The surface this nanobody covers is a mostly helical patch of an endoglucanase from Clostridium, where acidic side chains lie beside hydrophobic ones. None of these binders has been made or assayed, so structures and outcomes alike are computed.

Target, possibly one domain of the enzyme: MCIDVICAAFLHISHLDDFDISFLKEYLNIETNQIVENIITIMGASCRIQYRNIISNYLSSDNQNIVDAAEEALETLDFMVQQKER

Starting nanobody: QVQLQESGGGLVQAGGSLRLSCAASGNLPSRNIMGWYRQAPGKEREFVAGIRRSGLAMYADSVKGRFTISRDNAKNTVYLQMNSLKPEDTAVYYCAVYILPDPRTGDNTTYWGQGTQVTVSS

Structure prediction before any mutation:
């Protein structure tokens, strides 16, 4: 209910720099597959490396939409880390 | 092979706007990041912005809030809307397409455009 509205708002924001999104971790274990997929997408879009291990746990999900979201999120995080090290 | 053609550079006064375009031709693998780098005289080339086919956008800190990247997947074209331009934005802007690594070989490839000059005068 409330968490699905919050996820929709974050997905519309073009950059997440000033937002603390760490509270989303608490919803990964208790929400529907769609909300989990949305949270994984938000974590990837944040470009914050501390979410890498959390996202990688979802590569073994039995829901293919979650696997696809996790792969894209990890690719994006890894690309951005590469750009900052240069 | 992927070929990139930039357009839209030029001379503009500080506070002004420009829109860059870059069209990719050839066989473009679907797992890519299209984007822009820039190089000012005497400086290293730096990442400006990138965008996935999904629309997921990435920005360098120096341009956040002023530049907006977008892409048209049907045309394999990426756009950079540059607003509130400053003299410090003066550089050659390069279109780039990063092909994400092949899981089997780990190889990746970046294709580069020829560059387009952006000059911001005060």
């Amino acid at each position: 209910m409330c968490i699905d509205v919050i996820c929709a708002a974050f997905l519309h924001i073009s950059h997440l720099d000033d937002f603390d999104i760490s509270f989303l971790k608490e919803y990964l274990n208790i929400e529907t597959n769609q909300i989990v997929e949305n949270i994984i997408t938000i974590m990837g879009a944040s470009c914050r490396i501390q979410y890498r291990n959390i996202i990688s746990n979802y590569l073994s999900s039995d829901n293919q939409n979650i696997v696809d979201a996790a792969e894209e999120a990890l690719e994006t995080l890894d690309f951005m880390v590469q750009q900052k090290e240069r | 092979q992927v070929q990139l053609q930039e357009s839209g550079g030029g001379l503009v006064q500080a506070g002004g706007s420009l829109r860059l375009s870059c069209a990719a031709s050839g066989n473009l693998p679907s797992r890519n990041i299209m984007g822009w780098y820039r190089q000012a005289p005497g400086k290293e080339r730096e990442f400006v912005a990138g965008i996935r086919r999904s629309g997921l956008a990435m920005y360098a800190d120096s341009v956040k809030g002023r530049f907006t990247i977008s892409r048209d997947n049907a045309k394999n074209t990426v756009y950079l809307q540059m607003n509130s331009l400053k003299p410090e934005d003066t550089a050659v802007y390069y279109c780039a397409v990063y092909i994400l690594p092949d899981p089997r070989t780990g190889d990746n490839t970046t294709y580069w455009g020829q560059g387009t000059q952006v000059t911001v005068s005060s």

Numbering runs sequentially along each chain, not by an antibody scheme. Each variant is built on the baseline, the best design so far, and all edits are in the binder.

Arg52→Ile, Tyr59→Arg and Tyr98→Gln give a likely poorer binder than the baseline. The binder's Arg52, in CDR2, packs against target Glu72 and pairs with Glu75, while Tyr98, in CDR3, rests on Phe79. Tyr59 only grazes the target. Losing both a charge pair and an aromatic contact could explain the drop, but the variant has no reliable pose to check.

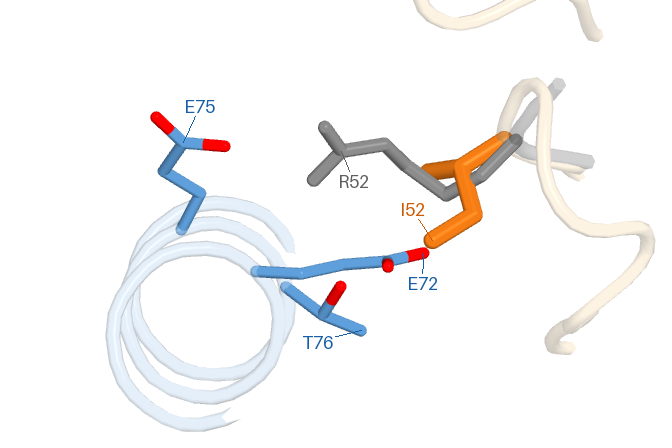
Arg52→Ile overlaid on the baseline pose near target Glu72, Glu75 and Thr76, with the old side chain gray, the new one orange and target residues blue. The close-ups each come from a single predicted structure, whose polar contacts are dashed; the description keeps to bonds found in a majority of the models.

Predicted binding also deteriorates after Ile33→Asn, Arg52→Tyr and Tyr98→Phe. Ile33, in CDR1, loses the hydrophobic side chain that suits target Phe79, and position 52 again loses its charge. The pose is too uncertain to apportion blame.

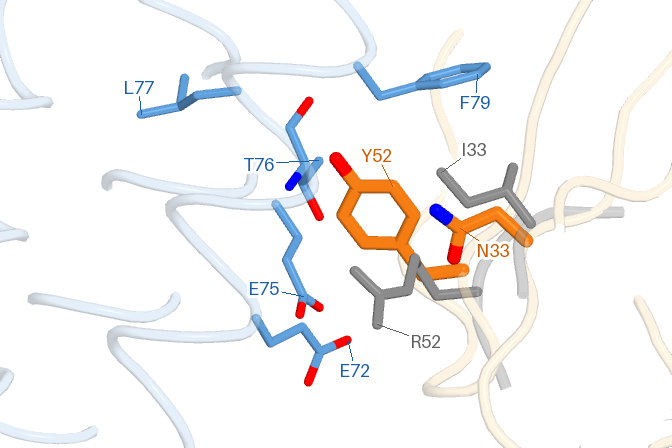
Arg52→Tyr and Ile33→Asn overlaid on the baseline pose near target Glu72, Glu75, Thr76 and Phe79.

The model says Ser54→Tyr, Leu56→Pro and Leu100→Asn leave the interface about as strong. In CDR2, Ser54's hydrogen bond to target Glu72 and Leu56's packing on Ala45 and Thr76 disappear. In CDR3, position 100 leaves Glu75 and just brushes Asp78. The binder shifts, bringing Ile33 onto Glu75 and Pro103 onto Glu71 and Leu74, which may compensate. The baseline stays.

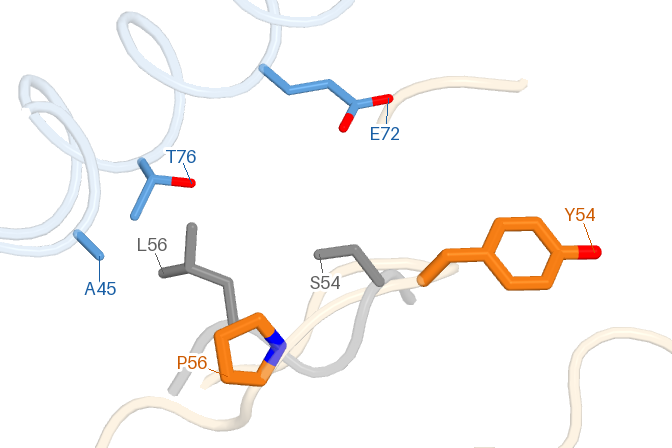
Leu56→Pro and Ser54→Tyr with target Ala45, Glu72 and Thr76.

Predicted affinity with Ile33→Val, Arg52→Asn and Tyr59→Arg is compromised. Valine offers target Phe79 less surface, and asparagine cannot form a salt bridge with Glu75. Either might matter, though again no trustworthy pose emerges.

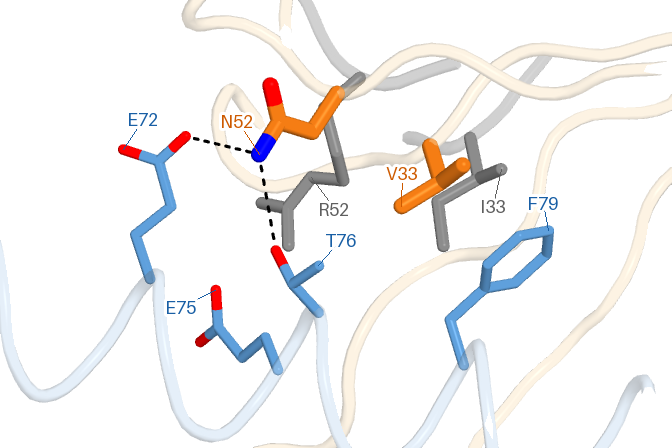
Arg52→Asn and Ile33→Val with target Glu72, Glu75, Thr76 and Phe79.

The Leu100→Asn variant, modelled with the target, is seemingly a stronger binder and becomes the baseline. Asparagine keeps leucine's packing on target Glu75 and adds a hydrogen bond involving the backbone, plausibly a good fit for this acidic spot. The binder's Arg31 now packs on Glu75 and Pro103 on Glu71. Ser54 loses its bond to Glu72, and one like-charge pairing replaces another.

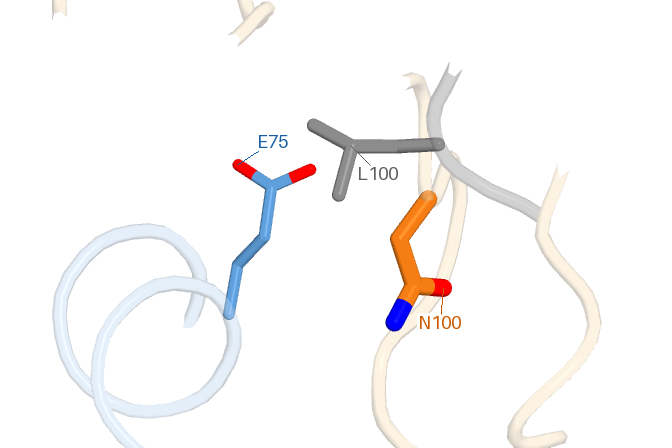
Leu100→Asn beside target Glu75.

Arg52→Thr, Leu56→Phe and Tyr98→Trp make a likely better binder still, and all are carried forward. Threonine gives up arginine's salt bridges to target Glu72 and Glu75 and its bond to Thr76, and hydrogen bonds to Glu72 instead, so a positive charge here is evidently optional. Phe56 covers Thr76 as well as Ala45. Trp98 keeps tyrosine's packing on Glu75 and Phe79, reaches Asp78 and hydrogen bonds to Gln82. The binder's Asn32 gains a backbone hydrogen bond with Glu75 as Asn100 loses its own. Broader aromatic coverage probably helps, but no edit is isolated.

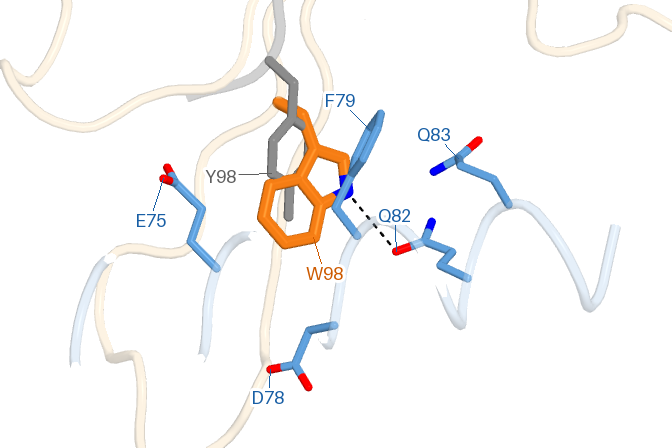
Tyr98→Trp with target Glu75, Asp78, Phe79, Gln82 and Gln83.

Modelled binding deteriorates sharply after Arg31→Ile, Ser54→Thr and Pro103→Asn. Arg31, in CDR1, lies against target Glu71 and pairs with Glu75, whereas isoleucine finds no lasting contact. Thr54 loses serine's bond to Glu72. Asn103, in CDR3, loses proline's packing on Glu71 and Leu74 and the backbone hydrogen bond with the target's Arg52. The pose shifts, perhaps because both loops lose their grip together.

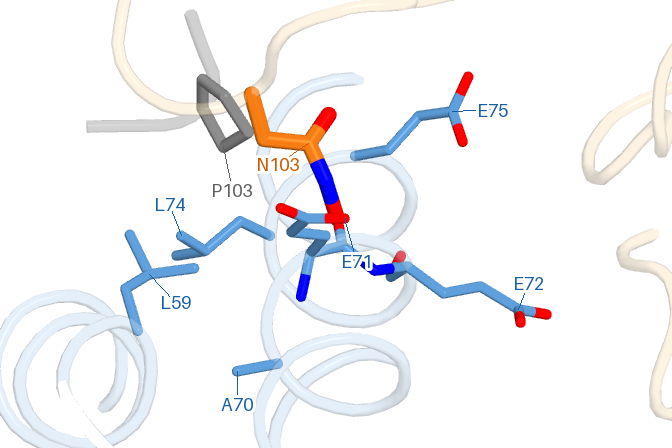
Pro103→Asn with target Leu59, Glu71, Leu74 and Glu75.

The model says Asp107→Val leaves the interface intact. Neither side chain at this CDR3 position makes lasting contact with the target, and the edit is not kept.

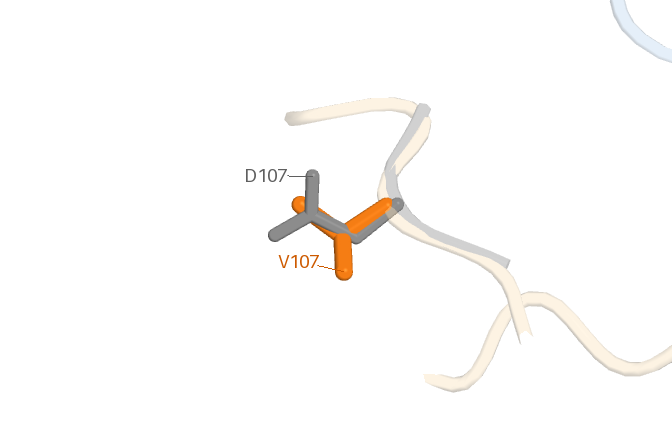
Asp107→Val, with no target residue near enough to draw.

Predicted affinity with Ser30→Asn, Asn100→Leu and Pro101→Leu is improved, making this the baseline. Positions 30 and 101 have no stable target contact before or after. The restored Leu100 packs on target Leu74 as well as Glu75, while Pro103 moves from Glu71 and Leu74 to Leu59. Arg31 loses its salt bridge to Glu75 but gains packing on Glu72. Since asparagine beat leucine earlier, the preference at 100 seems to depend on its surroundings, and replacing the neighboring proline may let CDR3 settle differently.

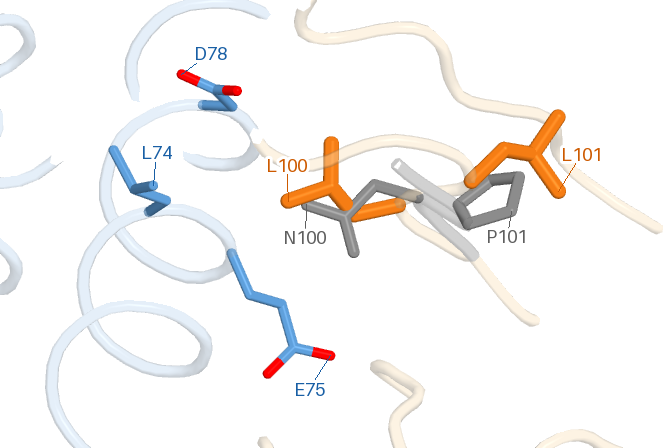
Asn100→Leu and Pro101→Leu with target Leu74, Glu75 and Asp78.

The Ser54→Gly variant is seemingly no different as a binder in the model. The binder's positions 54 and 52 both lose their hydrogen bonds to target Glu72, suggesting those bonds contribute little. Serine stays.

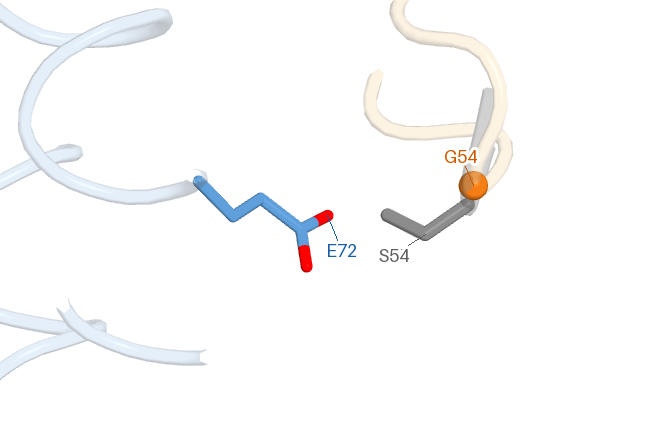
Ser54→Gly beside target Glu72.

Arg31→Trp, Ile33→Arg and Leu100→Ala give a likely much poorer binder. Arg31 lies across target Glu71, Glu72 and Glu75, pairing with Glu71, but tryptophan only skims Glu71. Ala100 no longer reaches Leu74. Arg33 retains isoleucine's packing and adds a salt bridge to Glu75 and a hydrogen bond to Thr76, yet the binder's Asn32, Phe47 and Phe56 all lose contacts. The new charge pair apparently cannot offset these losses.

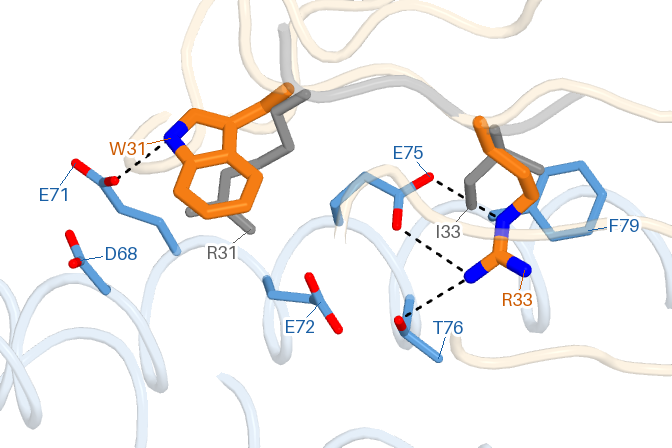
Arg31→Trp and Ile33→Arg with target Glu71, Glu72, Glu75, Thr76 and Phe79.

Computed binding remains comparable after Met58→Val, Arg104→Tyr and Thr105→Ser, so none is kept. Val58, in CDR2, holds target Met80 but falls short of Phe79. Tyr104, in CDR3, loses arginine's hydrogen bond to Ser60 while preserving the packing on Leu59 and the backbone bond with the target's Arg52. Position 105 hardly touches the target either way.

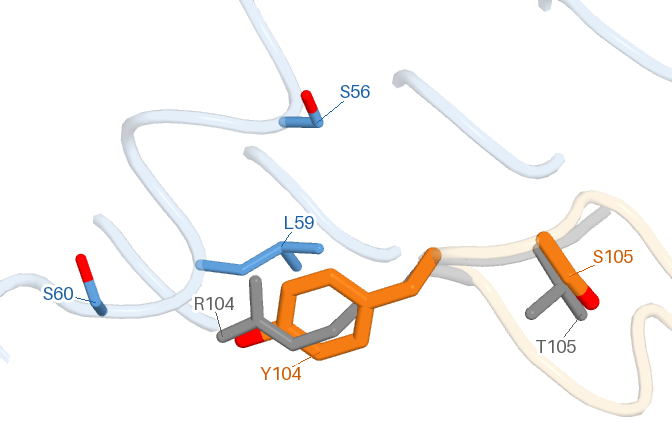
Arg104→Tyr and Thr105→Ser with target Ser56, Leu59 and Ser60.

The model says Arg104→Leu greatly weakens the interface. Leucine makes none of arginine's contacts with target Arg52, Leu59 and Ser60. The binder's Pro103 also lets go of Arg52 and Leu59, and Leu100 slips from Leu74 toward Asp78. The damage therefore seems to come from this stretch of CDR3 coming away, beyond the loss of one side chain.

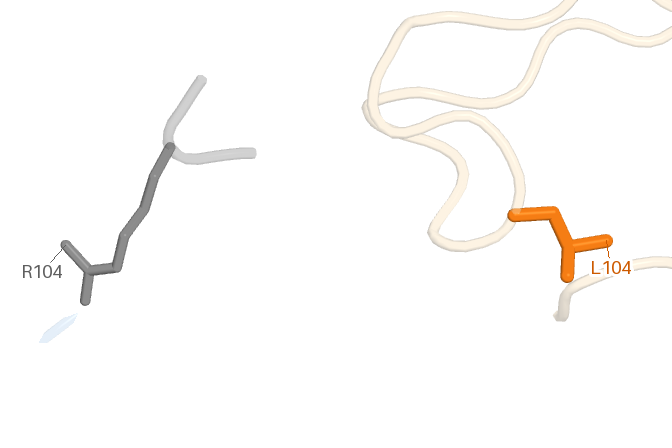
Arg104→Leu with the baseline overlaid on the new pose and no target residue near enough to draw.

Predicted affinity with Ser54→Lys, Trp98→Leu and Arg104→Phe is badly compromised. Lys54 packs on target Glu72 without forming a salt bridge. Phe104 keeps the same contacts as the tolerated tyrosine. Leu98 retains only Phe79, abandoning Glu75, Asp78 and Gln82, and Leu100 leaves Leu74. That makes the loss of tryptophan the leading suspect, though it is not tested alone.

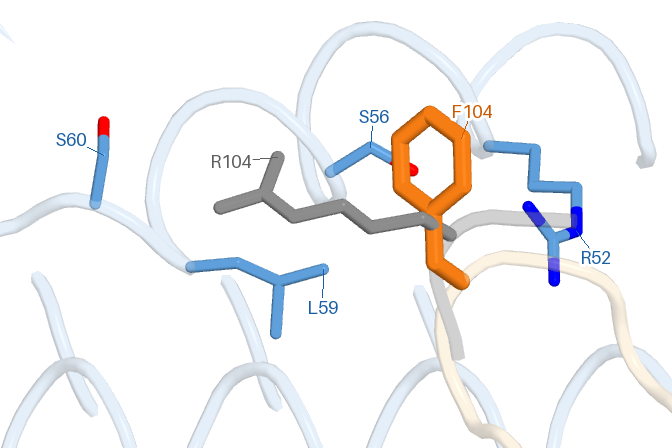
Arg104→Phe with target Arg52, Ser56, Leu59 and Ser60.

The Arg104→Asn variant seemingly binds about as well in the model and is not kept. Asparagine only brushes target Arg52 and Leu59, so arginine's own contacts look dispensable. Unlike with leucine, Pro103 and Leu100 keep their contacts, although the contacts don't reveal why the two edits differ.

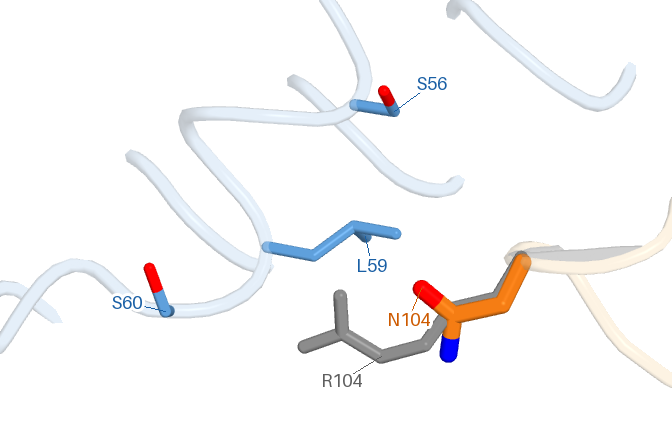
Arg104→Asn with target Ser56, Leu59 and Ser60.

Ser54→Tyr alone is likely on par with the baseline, which stays. The ring packs on target Glu72 in place of serine's hydrogen bond. That may balance the loss of Thr52's bond to Glu72 and Arg31's packing on Glu71 and Glu72.

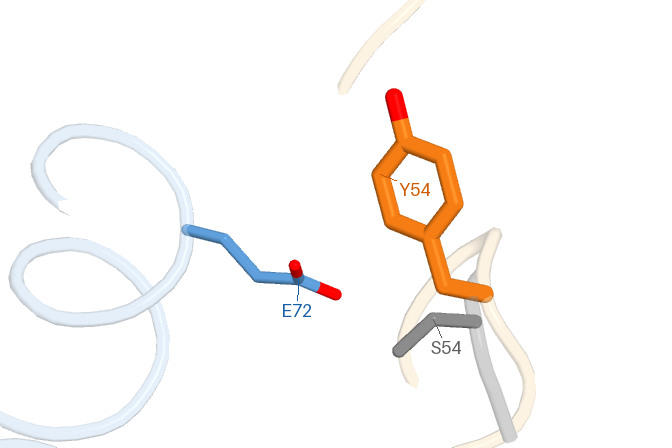
Ser54→Tyr beside target Glu72.

The best design overall carries Ser30→Asn, Arg52→Thr, Leu56→Phe, Tyr98→Trp and Pro101→Leu, with position 100 back at leucine. It is predicted to bind far better than the start, with moderate confidence in the modelled interface.

Final nanobody: QVQLQESGGGLVQAGGSLRLSCAASGNLPNRNIMGWYRQAPGKEREFVAGITRSGFAMYADSVKGRFTISRDNAKNTVYLQMNSLKPEDTAVYYCAVWILLDPRTGDNTTYWGQGTQVTVSS

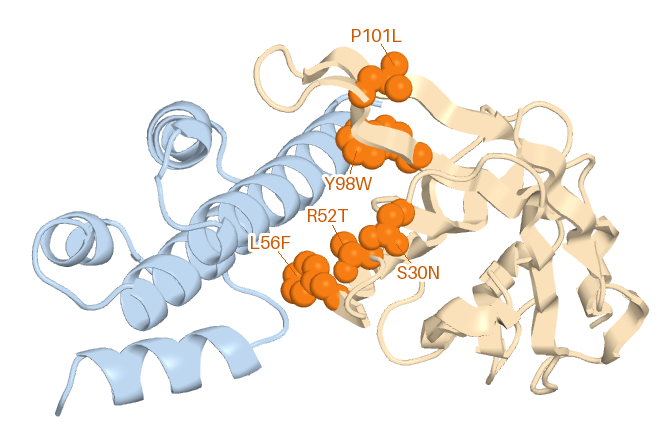
The whole final complex, with the target pale blue, the binder pale orange and side chains that differ from the start as orange spheres.

The predictions favor a binder that covers the target's helix from Glu71 to Gln83, with arginine at binder position 31 facing the glutamates and tryptophan at 98 spanning Glu75 to Gln82. Hydrophobic side chains at 33, 47 and 58 surround target Phe79, Phe56 covers Ala45 and Thr76, and framework Tyr37 hydrogen bonds to Gln83. Threonine suits 52 alongside Phe56 and Trp98. Leucine at 100 and proline at 103 seat CDR3 on target Leu74 and Leu59, while 104 accepts arginine, asparagine or tyrosine. Positions 54 and 107 look forgiving. The clearest thing to avoid is leucine at 104. Replacing Arg31 with a hydrophobic residue, shrinking Trp98 and changing Ile33 or Pro103 also look risky, though that evidence comes only from combined edits.